The target is a DUF6917 domain-containing protein from the FCB group, and the sequence below may be one domain of it. Both the structures and the binding effects described here were predicted by computation; none was measured.

Target sequence: MAKSRDPHVEGKVNRAHYSSKTELSARLFAVLDLTEEDRGLNLIPQLSRAVRRGDVLELICTDEEGAGPGSNVDRAAYIGFAEVSEAGLLLSGDTVTVREEEIGTITGFDETHLPNHLNVVIRSMRLATGREMELTLDELITFSGICTDPDRGIGF

The site combines greasy and charged surface. Strand residues Phe29, Ala30, Val31 and Leu32 form a largely nonpolar stretch, with Val56 and Phe81 on other strands. Around them lie the acidic residues Asp33, Glu36, Glu83 and Asp138, the basic residues Arg39 and Arg131, and a polar loop that includes Thr112, His113, Asn116 and His117. Leu137 adds another nonpolar contact point.

The binder is a 94-residue minibinder that meets this site mainly through its second helix and first strand.

Starting binder sequence: SKSEFRSLMKQAMKELEEALKEEDKEDFSSKIIMVLKSLVSKLRRNGFKVKRLYFKMKPSPKKDKGKKNVLELRAGNKDSKEDVVEYFEDKDEQ

In silico complex, binder last:
Amino acid sequence: MAKSRDPHVEGKVNRAHYSSKTELSARLFAVLDLTEEDRGLNLIPQLSRAVRRGDVLELICTDEEGAGPGSNVDRAAYIGFAEVSEAGLLLSGDTVTVREEEIGTITGFDETHLPNHLNVVIRSMRLATGREMELTLDELITFSGICTDPDRGIGF
Amino acid sequence: SKSEFRSLMKQAMKELEEALKEEDKEDFSSKIIMVLKSLVSKLRRNGFKVKRLYFKMKPSPKKDKGKKNVLELRAGNKDSKEDVVEYFEDKDEQ
């Protein structure tokens, strides 16, 4: 069995070698109907969070353009609580989809309530609660990674 | 069966009302999640096909006179067009 090295470790990569970002899903078990204009969420500076089957996510959307890792978010509309279906990684920039429609992208996380649940903050052009989206129980919320072009000078 | 659905909703609302007494926002959020998840479990264990569960809280940003907390818990079985609604509102204090 060959224990070959990752091609980009050799310093020769013709295109970005993307870390496998398995698509994750979480099952909605409660829908929220709350909007706050001055919530004061403090997003952690880390870009990713590992999650396990059964972990609880609180999904919150914001329309603030400046929202991102390490920032403070005031305008918040609550979507719901969802239980993670399979272990994996959530990453800022992941596309968030329900009913095969994109509702936004992850823009950061708030860990105030761990290990009870993880706040996942989603940037969307429209501030809408889970009830306003007419979500129902057991809908699957999916999180899909987006590969970034390494030639674009991300340098990270 | 419908009275059983309402009984579980009333119990959940009572637990949410008790959560309002938490001084720590983290403890309050944790209790909300526990109550909502437990309610869905209990309803399904009792044979209800619950599809709609909405929770709304509207805390006053100011705690001056005339401000109050409002809780609304609304749930519906798959086969019912009407939701069961539990409502709580703090009384104003002078």

In the starting model, binder helix residues Ile33 and Leu36 packed against the target's nonpolar surface, while Lys37 and Arg44 formed salt bridges with target Glu83 and Asp138. Binder strand residues Leu53 and Phe55 shared backbone-to-backbone hydrogen bonds with the target strand at Val31 and Asp33. Each step below was compared with the template, meaning the best design up to that point.

Step 1 combined E26D, L53R and Y54H. On the binder helix, Glu26 made only light contact with target Thr112, His113 and Leu114. On the binder strand, Leu53 packed on Ala30 and Leu137 and paired through its backbone with Val31, while Tyr54 packed on Val31 and Arg131 and hydrogen-bonded to the backbone of Leu135. The set is computed to be strongly unfavorable, and the template was kept. The binder could not be placed reliably, so no new contacts can be described. A likely contributor is the charge that L53R put against a nonpolar patch, though the three substitutions were not separated.

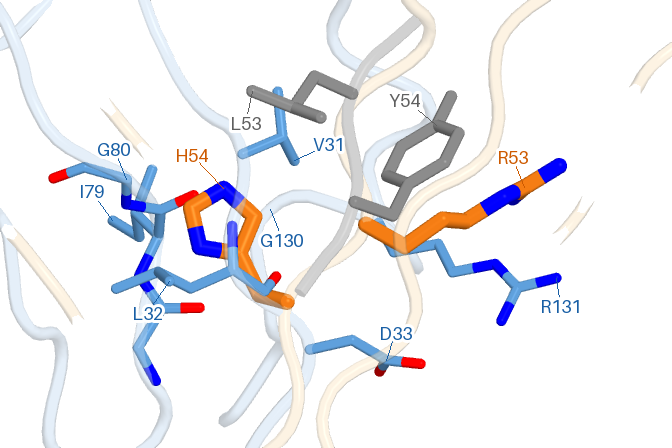
Binder substitutions L53R and Y54H near target residues Val31, Asp33 and Arg131, with the old side chains in gray, the new ones in orange and the target's residues in blue. Each close-up shows one of several predicted models, with close polar atoms joined by dashes; the discussion ignores those that don't recur across predictions.

Step 2 combined K51R, L53F and Y54F in the binder's first strand. Lys51 shared a backbone-to-backbone hydrogen bond with target Leu137; Leu53 and Tyr54 had the contacts given above. The combination is expected to hurt binding badly, and the template did not change. Again the model offered no dependable arrangement. Y54F removed the hydroxyl group, and with it the means to hydrogen-bond to Leu135, but the larger ring at position 53 may have mattered as much.

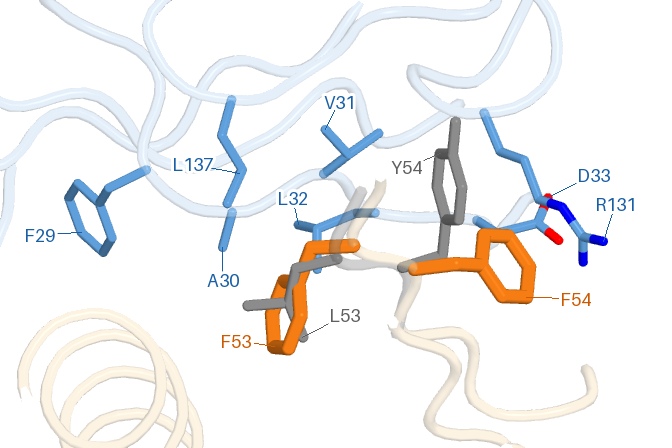
Binder substitutions L53F and Y54F near target residues Ala30, Val31, Arg131 and Leu137.

Step 3 paired K37R with V40N on the binder helix. Lys37 packed on target Phe29 and formed a salt bridge with Glu83, and Val40 packed on Leu137. Together they are computed to be unfavorable, so neither was carried forward. Arg37 kept both of the lysine's contacts and added a hydrogen bond to the backbone of Gly54. Asn40, however, made only slight contact with Phe29 and Leu137, and binder Leu53 lost its packing on Ala30. The probable weak point was the polar asparagine in place of a nonpolar valine.

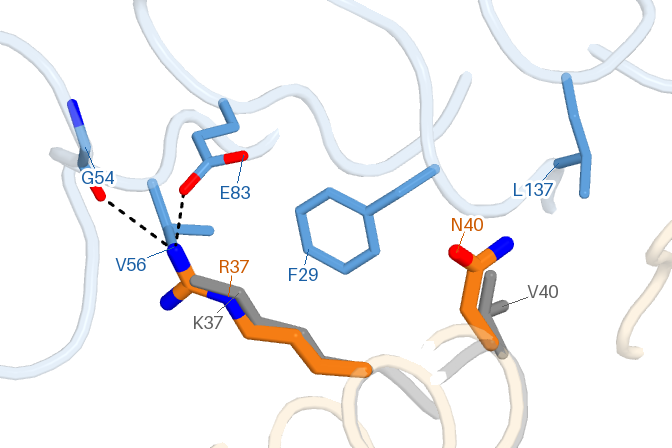
Binder substitutions K37R and V40N near target residues Phe29, Gly54, Glu83 and Leu137.

Step 4 changed three helix positions: E26L, I33L and L36V. Glu26 sat lightly against Thr112, His113 and Leu114; Ile33 packed on Val56, Phe81 and His117; Leu36 packed on Ala30 and Phe81. The outcome is computed to be strongly unfavorable, and the template stood. No trustworthy pose emerged. All three new residues were nonpolar, so lost greasiness cannot be the explanation, and the contacts do not supply another.

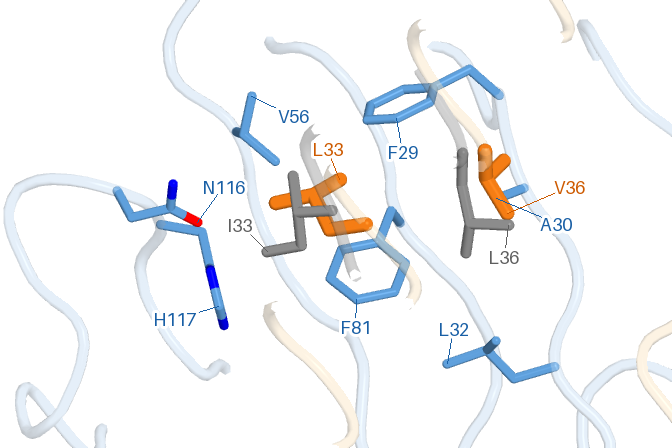
Binder substitutions I33L and L36V near target residues Ala30, Val56, Phe81 and His117.

Step 5 brought together L36F, K37E and K51E. Leu36 packed on Ala30 and Phe81, Lys37 paired with Glu83, and Lys51 bonded through its backbone to Leu137. This set is expected to hurt severely, and it was dropped. The binder's position was too uncertain to read. K37E placed a negative charge where the template had faced acidic Glu83 with a positive one, which probably contributed.

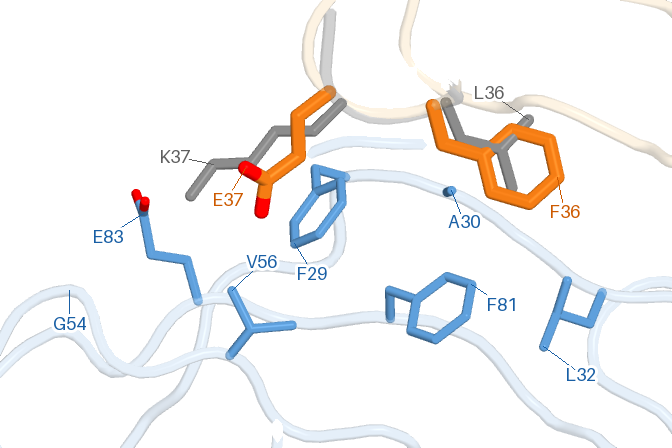
Binder substitutions L36F and K37E near target residues Phe29, Ala30, Phe81 and Glu83.

Step 6 introduced S30Y, R44Y and Y54F. Ser30 hydrogen-bonded to target Asn116, Arg44 formed a salt bridge with Asp138 while lying near the like-charged Arg27, and Tyr54 contacted Val31, Arg131 and the backbone of Leu135. The combination is computed to be strongly unfavorable, leaving the template as it was. Its pose could not be trusted either. R44Y removed the positive charge that had answered Asp138, a plausible part of the cost.

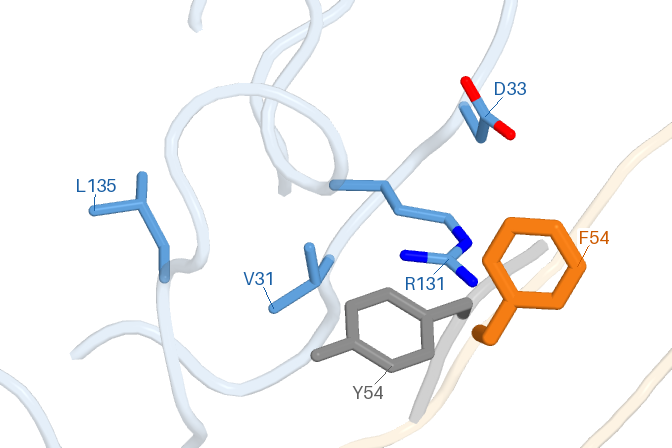
Binder substitution Y54F near target residues Val31, Asp33, Arg131 and Leu135.

Step 7 combined K25R, E26D and Y54V. Lys25 and Glu26, on the helix, had only light contacts: the former with His113, the latter with Thr112, His113 and Leu114. Tyr54 packed on Val31 and Arg131 and hydrogen-bonded to the backbone of Leu135. The set is computed to be strongly favorable, and all three substitutions entered the template. Arg25 formed a salt bridge with Glu36, hydrogen-bonded to Tyr78 and packed on Arg39 despite their like charges. Asp26 hydrogen-bonded to Thr112, and Val54 kept the packing on Val31 and Arg131 without the tyrosine's hydrogen bond. Binder Ile32 also gained packing on Phe81. The new charge pair with Glu36 is a reasonable explanation, but the share due to each substitution is unknown.

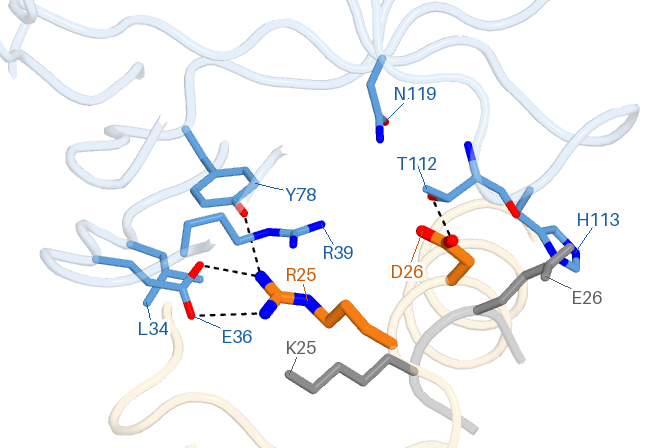
Binder substitutions K25R and E26D near target residues Glu36, Arg39, Tyr78 and Thr112.

Step 8 tested D27L, S29M and I32G on the helix of this updated template. Asp27 hydrogen-bonded to His113, Ser29 lightly touched Glu58 and His117, and Ile32 packed on Phe81. The result is expected to be strongly unfavorable, and the template was retained. None of the three new residues held a steady contact with the target, and binder Val40 lost its packing on Leu137. Glycine has no side chain with which to replace isoleucine's packing, which likely accounts for some of the loss.

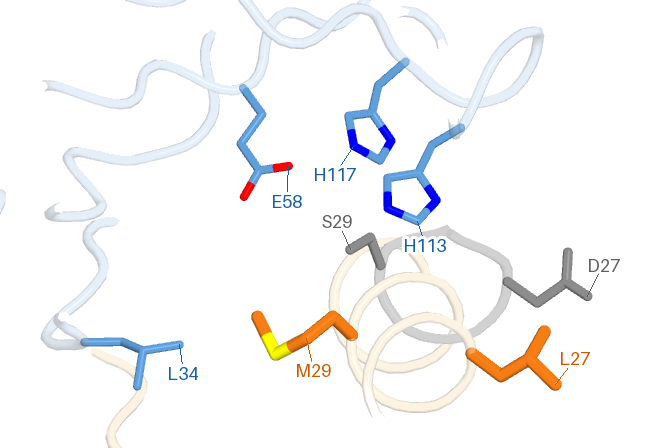
Binder substitutions D27L and S29M near target residues Glu58, His113 and His117.

Step 9 joined R25V, I32V and L53K. Arg25 held the contacts with Glu36, Arg39 and Tyr78, Ile32 packed on Phe81, and Leu53 packed on Ala30 and Leu137. The set is computed to hurt binding greatly, and nothing was carried forward. No dependable contacts could be assigned. R25V removed the charge that had paired with Glu36, while L53K put a charge on nonpolar surface; either could have contributed.

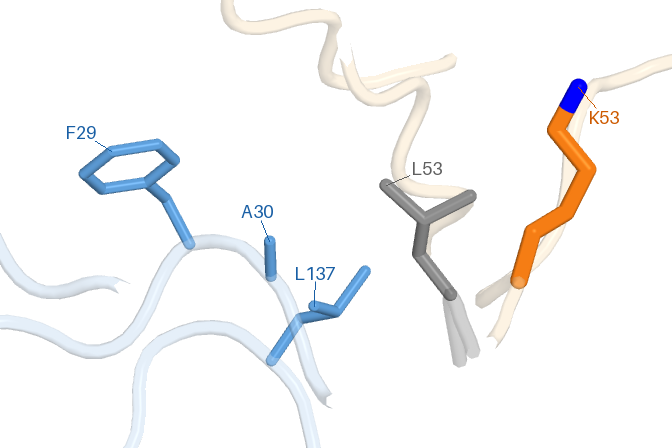
Binder substitution L53K near target residues Phe29, Ala30 and Leu137.

Step 10 made L36K, R44F and L53A. Leu36 and Leu53 both packed on target Ala30, with further contacts to Phe81 and Leu137 respectively, and Arg44 paired with Asp138. The combination is computed to be strongly unfavorable, so the template persisted. The predicted placement was unreliable. All three substitutions ran against the template's chemistry, by charging or shrinking a nonpolar contact or by removing a useful charge, and their effects cannot be divided.

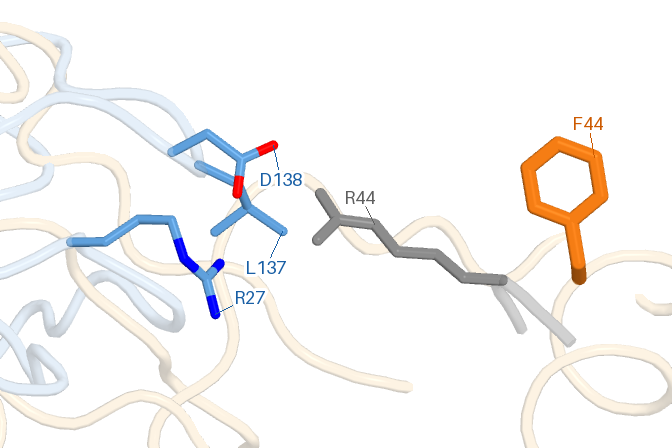
Binder substitution R44F near target residues Arg27, Leu137 and Asp138.

Step 11 combined D26N, V54E and M57K. Asp26 hydrogen-bonded to Thr112 and packed on Thr112 and His113, Val54 packed on Val31 and Arg131, and Met57 packed on Leu34 and bonded through its backbone to Asp33. The set is expected to be strongly unfavorable and was set aside. Asn26 contacted His113 but no longer Thr112. Glu54 did gain a salt bridge with Arg131, yet Lys57 kept only slight contact with Leu34, and packing by binder Ile32 and Leu53 on Phe81 and Ala30 disappeared. The added charge pair apparently did not make up for these losses.

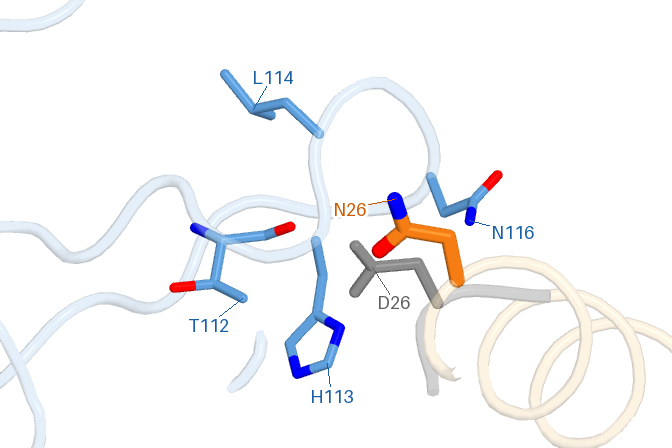
Binder substitution D26N near target residues Thr112, His113 and Asn116.

Step 12 paired S30Q with L36I. Ser30 packed on Asn116, and Leu36 packed on Ala30 and Phe81. The pair is computed to be strongly unfavorable, and the template remained in place. Gln30 still packed on Asn116, but Ile36 contacted Phe29 and Ala30 rather than Phe81. Elsewhere, Arg25 lost its salt bridge with Glu36, and binder Lys62 moved close to like-charged Arg39. The lost charge pair may explain part of the drop.

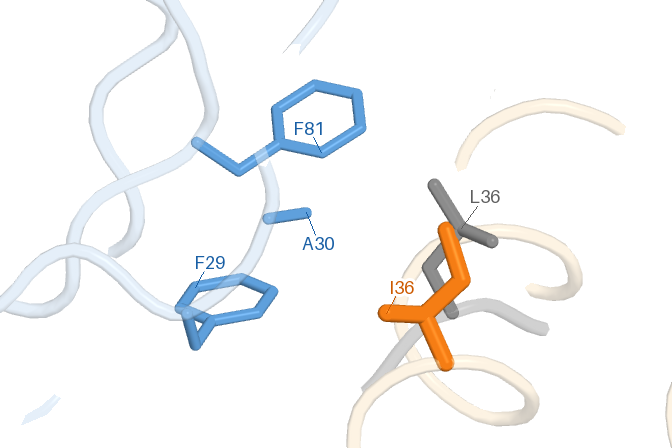
Binder substitution L36I near target residues Phe29, Ala30 and Phe81.

Step 13 exchanged one basic residue for another at two positions, K37R and K51R. Lys37 packed on Phe29 and paired with Glu83; Lys51 packed on Thr136 and bonded through its backbone to Leu137. The change is computed to be essentially neutral, and the template was not replaced. Arg37 kept its contacts and added a hydrogen bond to the backbone of Gly54. Arg51 kept the backbone bond but not the packing on Thr136, and Ser30 and Leu53 lost packing on Asn116 and Ala30. Preserved positive charge probably explains why so little changed.

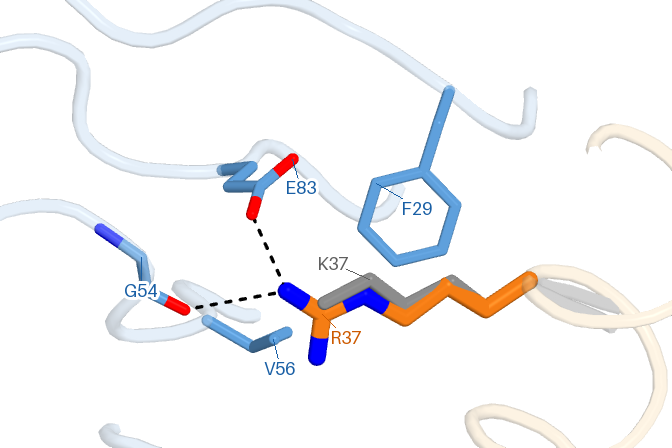
Binder substitution K37R near target residues Phe29, Gly54 and Glu83.

Step 14 combined D27G, K51N and D90F. Asp27 hydrogen-bonded to His113, Lys51 contacted Thr136 and Leu137, and Asp90, in a loop, had no steady target contact. The set is computed to be unfavorable, and the template was unchanged. Gly27 had only faint contact with Arg39 and His113, Asn51 kept just the backbone bond to Leu137, and Phe90 still touched nothing steadily. Binder Phe28 gained packing on Leu32 and Tyr78, but Arg25 lost its salt bridge with Glu36, a likely part of the penalty.

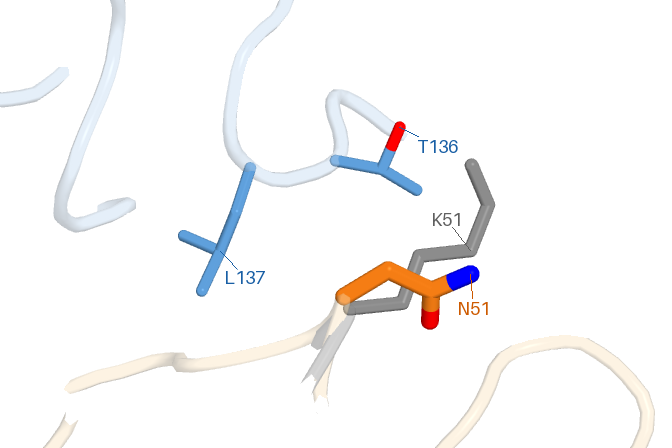
Binder substitution K51N near target residues Thr136 and Leu137.

Step 15 paired S30D with I33M on the helix. Ser30 packed on Asn116, and Ile33 packed on Val56, Phe81 and His117. The pair is computed to be favorable, and both substitutions joined the template. Asp30 hydrogen-bonded to His117 and packed on it, while Met33 packed on Phe29, Val56, Phe81 and Asn116. The benefit may come from a polar partner for His117 alongside retained nonpolar packing, although neither substitution was tested alone.

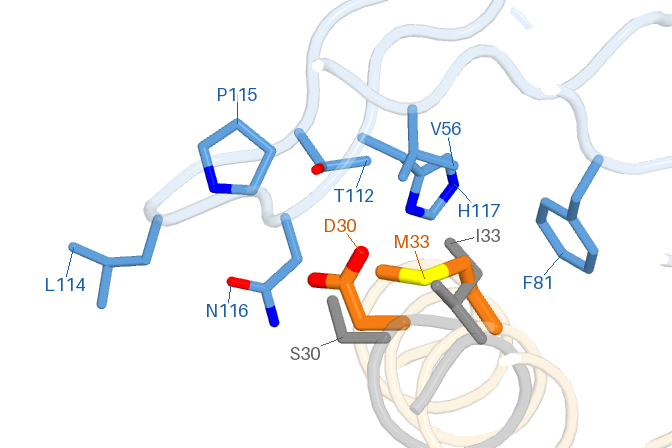
Binder substitutions S30D and I33M near target residues Val56, Phe81, Asn116 and His117.

The best design overall was therefore the product of step 15, carrying K25R, E26D, S30D, I33M and Y54V relative to the start. It is computed to bind far better than the starting design, with a confidently predicted interface; whether it binds in reality is unknown.

Final binder sequence: SKSEFRSLMKQAMKELEEALKEEDRDDFSDKIMMVLKSLVSKLRRNGFKVKRLVFKMKPSPKKDKGKKNVLELRAGNKDSKEDVVEYFEDKDEQ

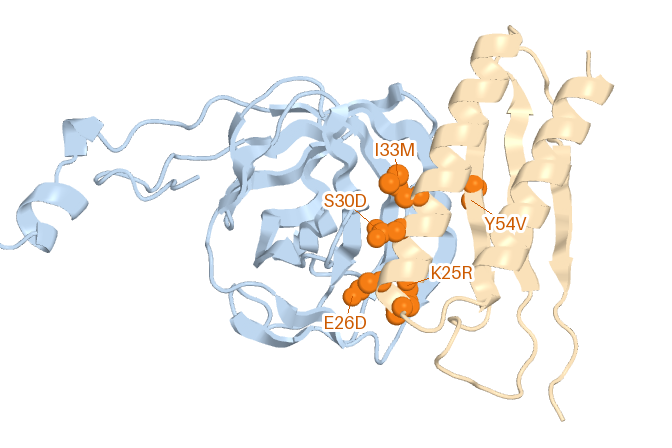
The complete final complex, with the target in pale blue, the binder in pale orange and the side chains that differ from the start as orange spheres.

For this target, the predictions favor a nonpolar core flanked by matched charges. On the binder helix, Leu36 faces Ala30 and Phe81, and every set that replaced it, whether with Val, Phe, Lys or Ile, fared much worse. Leu53 on the strand serves Ala30 and Leu137 in a similar way; sets carrying Arg, Phe, Lys or Ala there also failed badly in the model. These positions are best left as leucine, although no replacement was tested alone. Ile32 and Val40 also appear to merit nonpolar side chains. Position 33 accepted methionine in a favorable pair, while leucine appeared only in an unfavorable set.

Around that core, the predictions favor a positive charge at position 37 facing Glu83, where arginine was tolerated alongside K51R, and at position 44 facing Asp138. Arg25 is favored for its contacts with Glu36 and Tyr78. Aspartate at 26 and 30 suits the polar loop around Thr112 and His117, whereas tyrosine or glutamine at 30 came only in strongly unfavorable sets. At position 54, valine was part of the strongly favorable set, while histidine, phenylalanine and glutamate appeared only in unfavorable ones.

The main things to avoid are charges against Ala30 and Leu137, a negative charge facing Glu83, and the loss of the basic partners of Glu36 and Asp138. Because every step changed several residues at once, these remain preferences drawn from combinations, not proven effects of single substitutions.